# Nanobody substitutions against a bacterial rRNA maturation factor

Target, a bacterial rRNA maturation factor: MIKVLVAKKNNYPVSVPKIKRVMSKFFTEQGIVSDADVNIMVVGEKEMLRIGRKYLSKKEPIHNVLSFVSGDIKKPFIDPPDRVLHLGDIAVCYPVAVKEACEEGILVEEKVIELLIHGAYHLLGVHHE

Starting nanobody (numbered sequentially, not by an antibody scheme): QVQLVESGGGMVQPGGSLRLSCAASGFTTPPLLEAWVRRAPGKGPEWVSDIGGRGSNKWYADSVKGRFTISRDNAKNTLYLQMNSLKPEDTALYYCARFDVEPDDFFNHWGQGTQVTVSS

Backbone model:
Amino acid sequence: MIKVLVAKKNNYPVSVPKIKRVMSKFFTEQGIVSDADVNIMVVGEKEMLRIGRKYLSKKEPIHNVLSFVSGDIKKPFIDPPDRVLHLGDIAVCYPVAVKEACEEGILVEEKVIELLIHGAYHLLGVHHE
Amino acid sequence: QVQLVESGGGMVQPGGSLRLSCAASGFTTPPLLEAWVRRAPGKGPEWVSDIGGRGSNKWYADSVKGRFTISRDNAKNTLYLQMNSLKPEDTALYYCARFDVEPDDFFNHWGQGTQVTVSS
């Protein structure tokens, strides 16, 4: 069972149930068969800059999406005692997603999901068999 | 019937170049996102690069940044991976993946893969 936790830092108009459904299906189709979790944050520019400064080594422009692998702090890929695969964290910057969706002529929610799937690929890229 | 067909793999020496293609057919809408994923002998899948369906966002794994370029031709509905400065570590079966979103559903499609071998 894949548990998708979604937090919105402001009242951004995205469907949390749809994000949970899409991301759970994505991870299942990528072959995650064990119990696993992932944290998703939908944030503003201020919070995204704060996240970038805390976890990146230099100033950068505001990111549209950032992802951080859980267990990168010297733990095995699968932690045998709790049997839960902690995939990591994905943060998406909603104002940047709005700007990009407008430029591309697509729905904001479609852009948010696109960025989330990109972040999920980054998490999966460090979970080798 | 939808289909993804990769091509352009082969054998090259270290420092060589290859261009992979992934031709999509049978799809009625643009993709949400497309990706290149590779599987080296005896290893699990490794994400290489992805691109948004409109071509605006491109991302690369650290191991290929500066050497590989992902692109898309919307008119031909074809995804590309230009691989330069190839190393033996790039030897793998390369798959394209395509993701589509409908109002009530999400679809993930894979090609059959194309082999890239980099050896002296």

All structures, and the binding outcomes drawn from them, were computed rather than measured.

## Step 1: L to I at position 32 and G to Q at position 52

Given L to I at position 32 in CDR1 and G to Q at position 52 in CDR2, predicted binding was diminished relative to the starting design, which remained the parent sequence. Binder L32 had rested against target E110 and E114, while binder G52 had only grazed E114. The variant could not be placed reliably on the target, and neither substitution could be blamed individually.

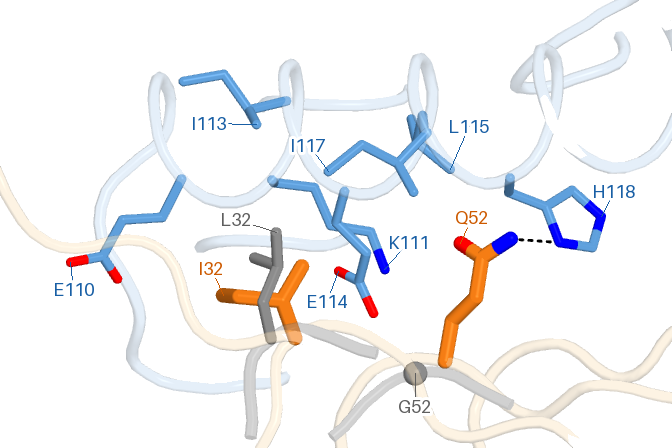
L to I at position 32 and G to Q at position 52, with old side chains gray, new ones orange and target residues, including E110 and E114, blue. The close-ups each come from a single predicted structure, whose polar contacts are dashed; the text follows the consensus of the predictions, so the two can differ.

## Step 2: R to N at position 54

Introducing R to N at position 54 in CDR2 was predicted to lower binding. Binder R54 had lain against target E104 and I106, whereas the variant had no dependable modelled placement. Asparagine may have given up the reach and charge of arginine without supplying a replacement contact.

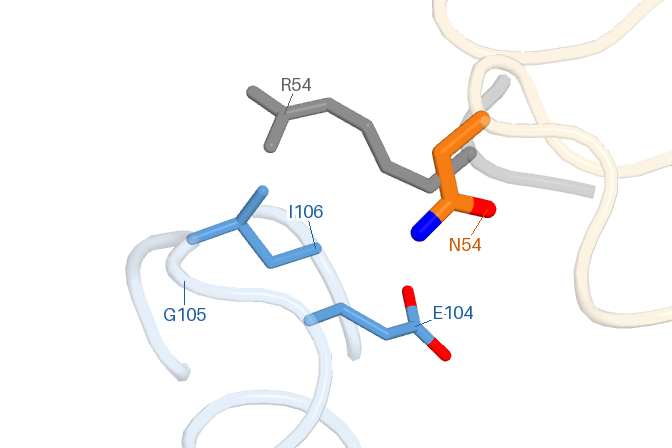
R to N at position 54, beside target E104, G105 and I106.

## Step 3: R to F at position 54 and N to F at position 57

With R to F at position 54 and N to F at position 57 included, the binder was expected to underperform the parent sequence. Its binding geometry was uncertain. Phenylalanine could not reproduce the hydrogen bond from binder N57 to target E100, and nonpolar rings in CDR2 plausibly suited the acidic surface around target E104 poorly, although their effects were not separated.

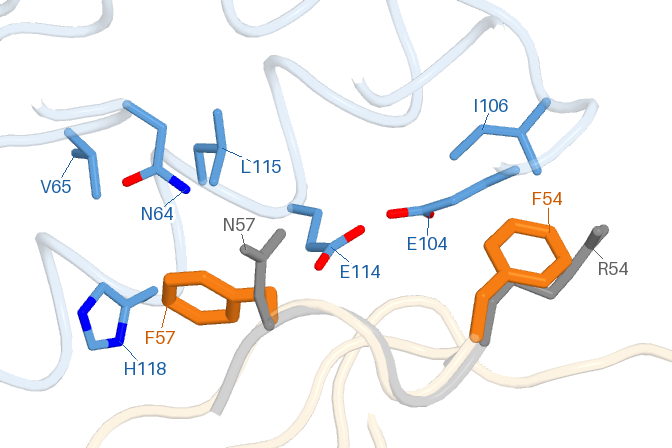
R to F at position 54 and N to F at position 57, overlaid on the parent pose near target N64, E104 and I106.

## Step 4: G to H at position 52

Substituting G to H at position 52 lowered predicted affinity. Glycine had made only marginal contact with target E114, and no trustworthy arrangement emerged for the histidine variant. A bulky ring may have crowded the space between CDR2 and the target helix.

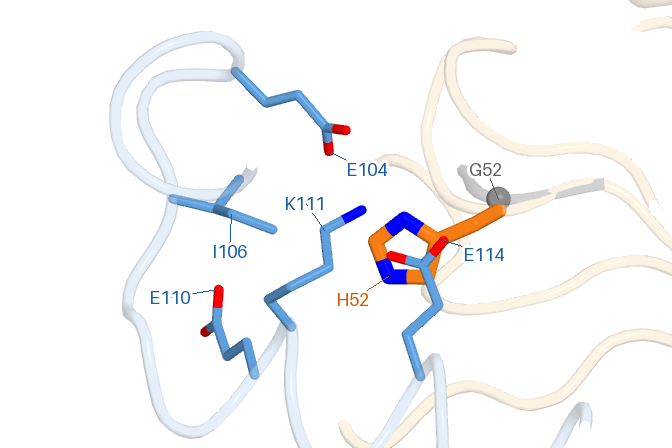
G to H at position 52, overlaid on the parent pose near target K111 and E114.

## Step 5: L to K at position 32

Given L to K at position 32, weaker binding was expected. Leucine's contacts with target E110 and E114 gave way to a poorly defined complex. Although those glutamates might seem to invite a positive charge, the result suggested that nonpolar packing against them mattered more.

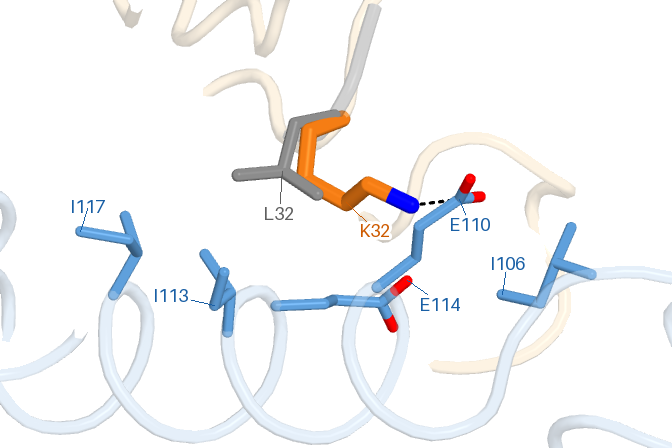
L to K at position 32, beside target E110, I113 and E114.

## Step 6: R to T at position 54

Introducing R to T at position 54 raised predicted binding, and the variant became the parent sequence. Binder T54 gave up arginine's contact with target I106 but stayed against target E104 and formed a hydrogen bond to it. Since asparagine, also a donor, had fared worse, the benefit probably depended on how the short, branched threonine positioned its hydroxyl.

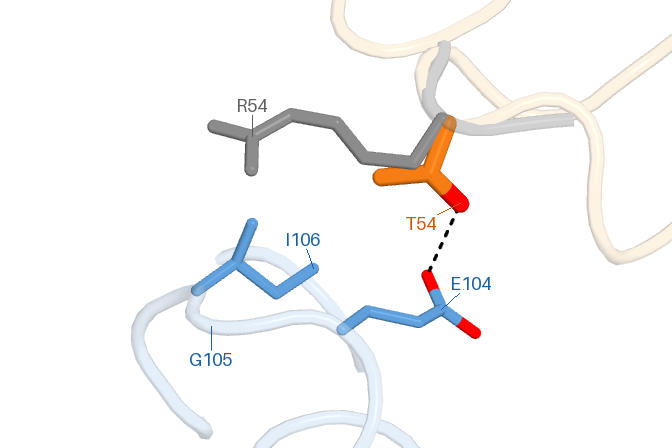
R to T at position 54, beside target E104, G105 and I106.

## Step 7: D to W at position 50

With D to W at position 50 in CDR2, the binder was predicted to fall far behind the parent sequence, which now carried T54. Binder D50 had both touched and hydrogen-bonded to target H118; the variant's placement was unresolved. Tryptophan removed a compact hydrogen-bond acceptor and was probably too large for the site.

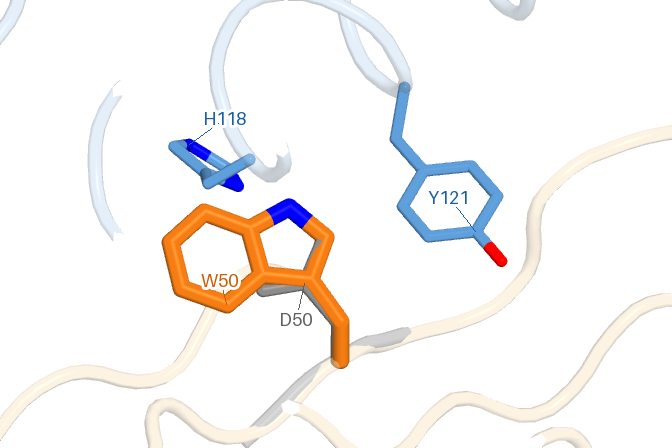
D to W at position 50, overlaid on the parent pose near target H118 and Y121.

## Step 8: N to H at position 57

Substituting N to H at position 57 sharply reduced computed affinity. Binder N57 had hydrogen-bonded to target E100, and no reliable contacts could be assigned to its replacement. Histidine could in principle donate such a bond, so the loss suggested a need for the amide's particular size and geometry.

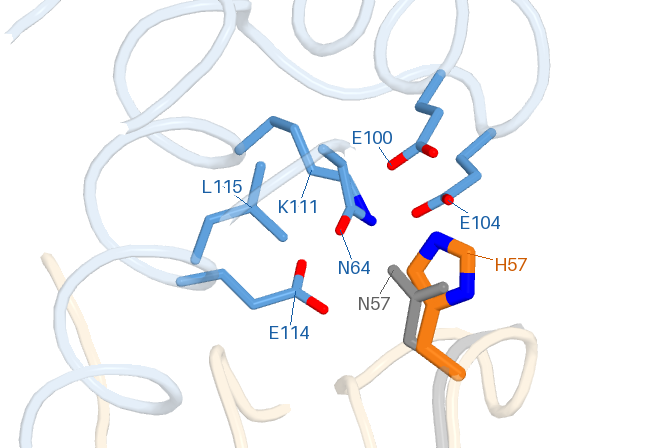
N to H at position 57, beside target E100, E104 and E114.

## Step 9: N to M at position 57

Given N to M at position 57, expected binding was greatly diminished. The complex was again ill defined, and the methionine side chain offered no donor for target E100. Together with the histidine result, this pointed to a specific polar role for binder N57.

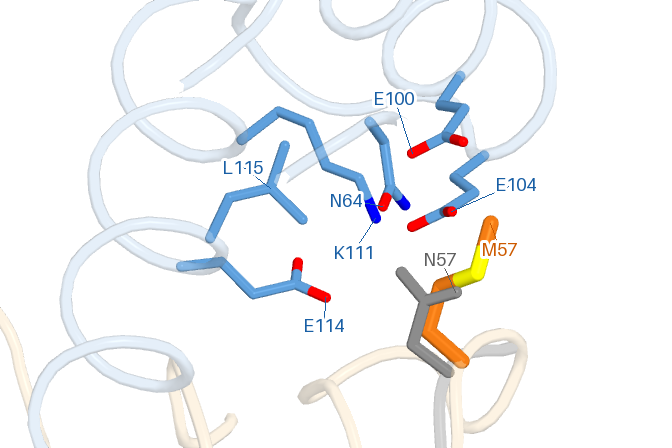
N to M at position 57, beside target E100, E104 and E114.

## Step 10: T to E at position 54

Introducing T to E at position 54 was predicted to lower binding severely. It removed the hydroxyl that had bonded to target E104, and the variant found no convincing orientation. Repulsion between neighbouring carboxylates was a likely cause.

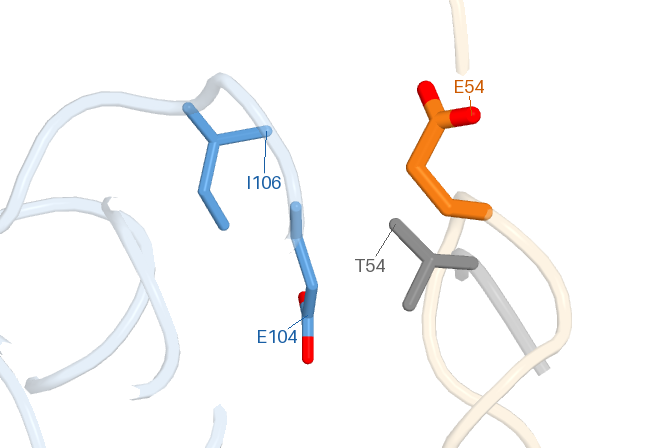
T to E at position 54, beside target E104 and I106.

## Step 11: L to Y at position 33

With L to Y at position 33 in CDR1, the binder was expected to trail the parent sequence by a wide margin. Binder L33 had nestled among target I117, H118 and Y121, but the tyrosine variant could not be positioned with confidence. The longer, rigid side chain may not have fitted against this helix face.

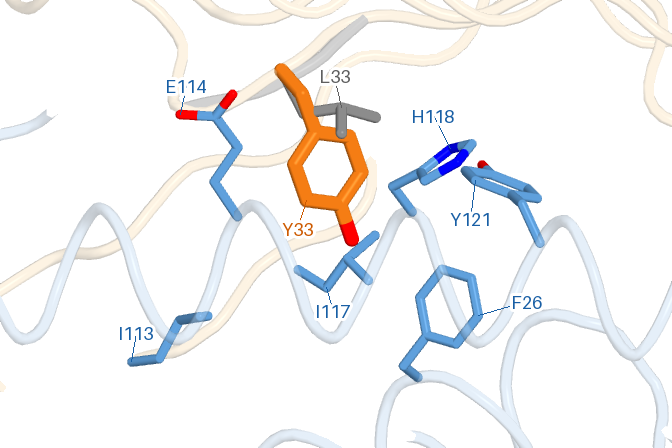
L to Y at position 33, overlaid on the parent pose near target I117, H118 and Y121.

## Step 12: F to H at position 99

Substituting F to H at position 99 in CDR3 greatly raised predicted affinity, and H99 joined T54 in the parent sequence. Phenylalanine had contacted target V22, F26 and I117. Histidine kept F26 and I117, and both leaned on and hydrogen-bonded to target Y121, suggesting that this site favored a ring with a polar edge.

Elsewhere, binder N108 gained a hydrogen bond to target E29, binder W110 reached target Q30, and binder L33 exchanged target I117 for E114. These shifts may also have contributed.

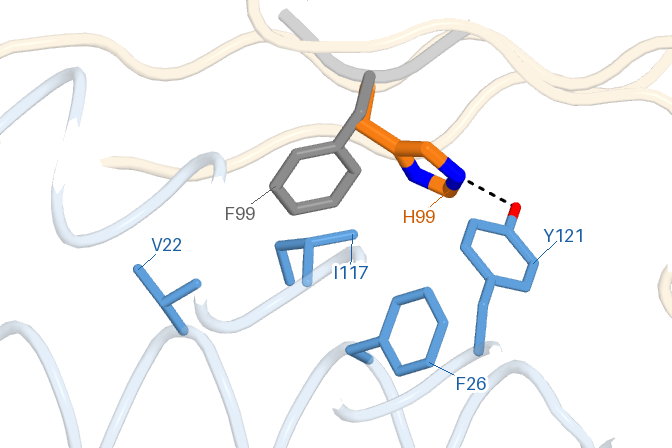
F to H at position 99, beside target V22, F26, I117 and Y121.

## Step 13: L to K at position 32 and H to I at position 99

Given L to K at position 32 and H to I at position 99, modelled binding was far weaker. Binder K32 retained leucine's contacts with target I113 and E114, but bonded to the backbone of target E110 instead of packing against that residue. Binder I99 kept target F26 and I117 and lost Y121.

Backbone hydrogen bonds from binder E102 and P103 to target K18, and from binder F106 to target K25, also disappeared. New contacts from binder L33 and V101 to target I117 and V22, respectively, apparently did not compensate. Lysine had been unfavorable alone, so the loss could not be assigned solely to position 99.

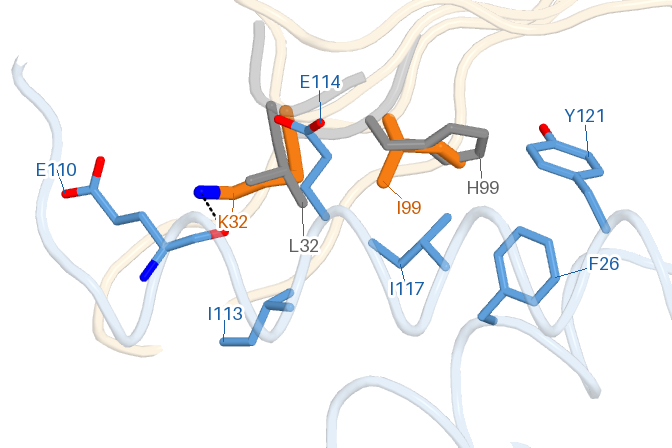
L to K at position 32 and H to I at position 99, beside target F26, E110, E114 and Y121.

## Step 14: H to F at position 99 and P to E at position 103

Introducing H to F at position 99 and P to E at position 103, both in CDR3, lowered predicted binding steeply. Binder F99 touched target F26 and Y121 but lacked histidine's hydrogen bond and its contact with target I117, which binder L33 now met. Binder E103 preserved proline's backbone bond to target K18, while binder E102 lost its own and binder W47 parted from target H122. The reversal at position 99 was a plausible cause in light of step 12, although removing proline may also have loosened the loop.

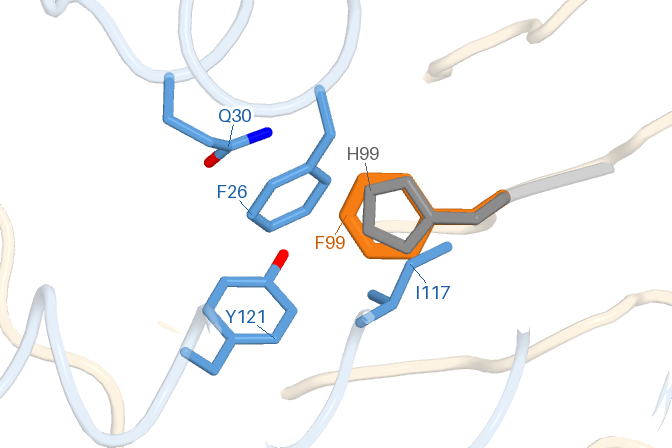
H to F at position 99, beside target F26, Q30, I117 and Y121.

## Step 15: V to L at position 101 and N to S at position 108

With V to L at position 101 and N to S at position 108 in CDR3, the binder was predicted to outbind the parent sequence, and both were carried forward. Valine had only brushed target K18, E110 and I113, whereas the longer leucine settled against them. Binder S108 kept asparagine's hydrogen bond to target E29 without its packing. Contacts from binder H99 to target I117 and binder W110 to target Q30 were lost. Better filling at position 101 was a reasonable explanation, but neither substitution was tested alone.

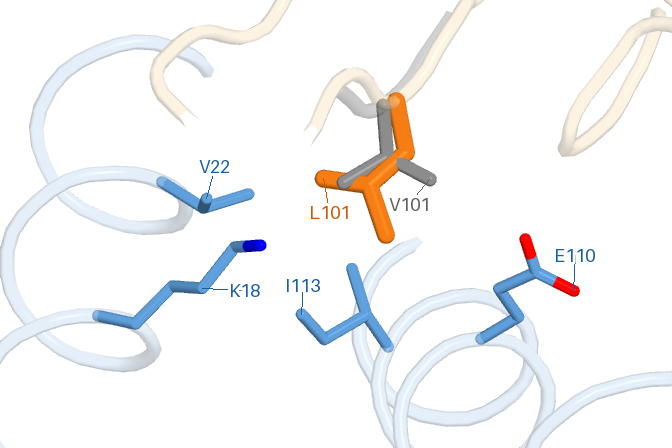
V to L at position 101, beside target K18, V22, E110 and I113.

## Step 16: G to A at position 52 and A to G at position 97

Substituting G to A at position 52 and A to G at position 97 left predicted affinity about unchanged, and the parent sequence was retained. Binder A52 met target E114 more fully than glycine had, while G97 in CDR3 lost alanine's faint contact with target Y121. Binder S56 gained hydrogen bonds to target E104 and K111, and binder L33 lost target E114 and H118. These gains and losses may have cancelled.

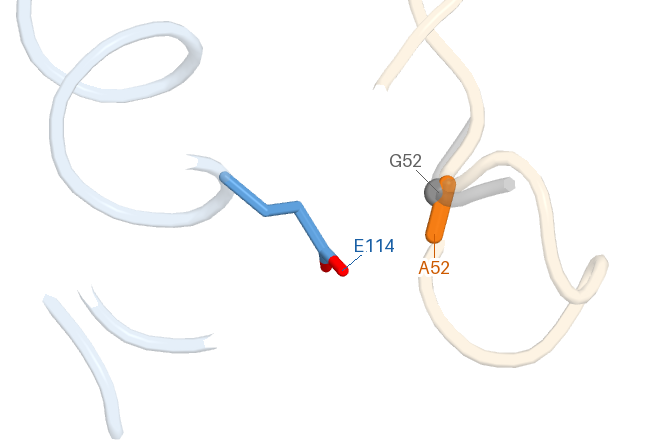
G to A at position 52, beside target E114.

## Final design and target preferences

The best design carried R to T at position 54, F to H at position 99, V to L at position 101 and N to S at position 108. It had a confidently modelled interface and was predicted to bind far better than the starting nanobody.

Final sequence: QVQLVESGGGMVQPGGSLRLSCAASGFTTPPLLEAWVRRAPGKGPEWVSDIGGTGSNKWYADSVKGRFTISRDNAKNTLYLQMNSLKPEDTALYYCARHDLEPDDFFSHWGQGTQVTVSS

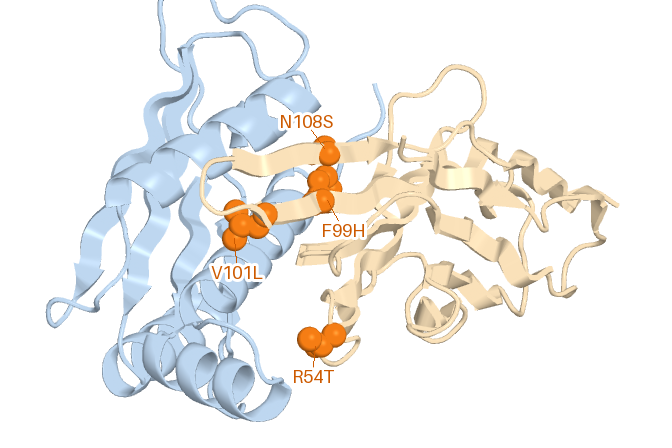
The final complex, with the target pale blue, the binder pale orange and side chains that differ from the start as orange spheres.

In CDR2, the predictions favored compact polar side chains: D50 for target H118, T54 for target E104, and N57 for target E100 and E114. They favored leucine at binder positions 32 and 33, along the target helix spanning E110 to Y121. Binder W47 and W59 also covered target H118 but were never varied.

In CDR3, the predictions favored a hydrogen-bonding ring, H99, against target F26 and Y121, with L101 and S108 supported only as a pair. Binder D105 formed a salt bridge with target K25, and binder F106 lay against target V22, K25, F26 and I117; neither was varied.

The predictions argued against bulky residues at binder positions 33, 50 and 52, lysine at 32, asparagine or glutamate at 54, and every replacement tried for N57.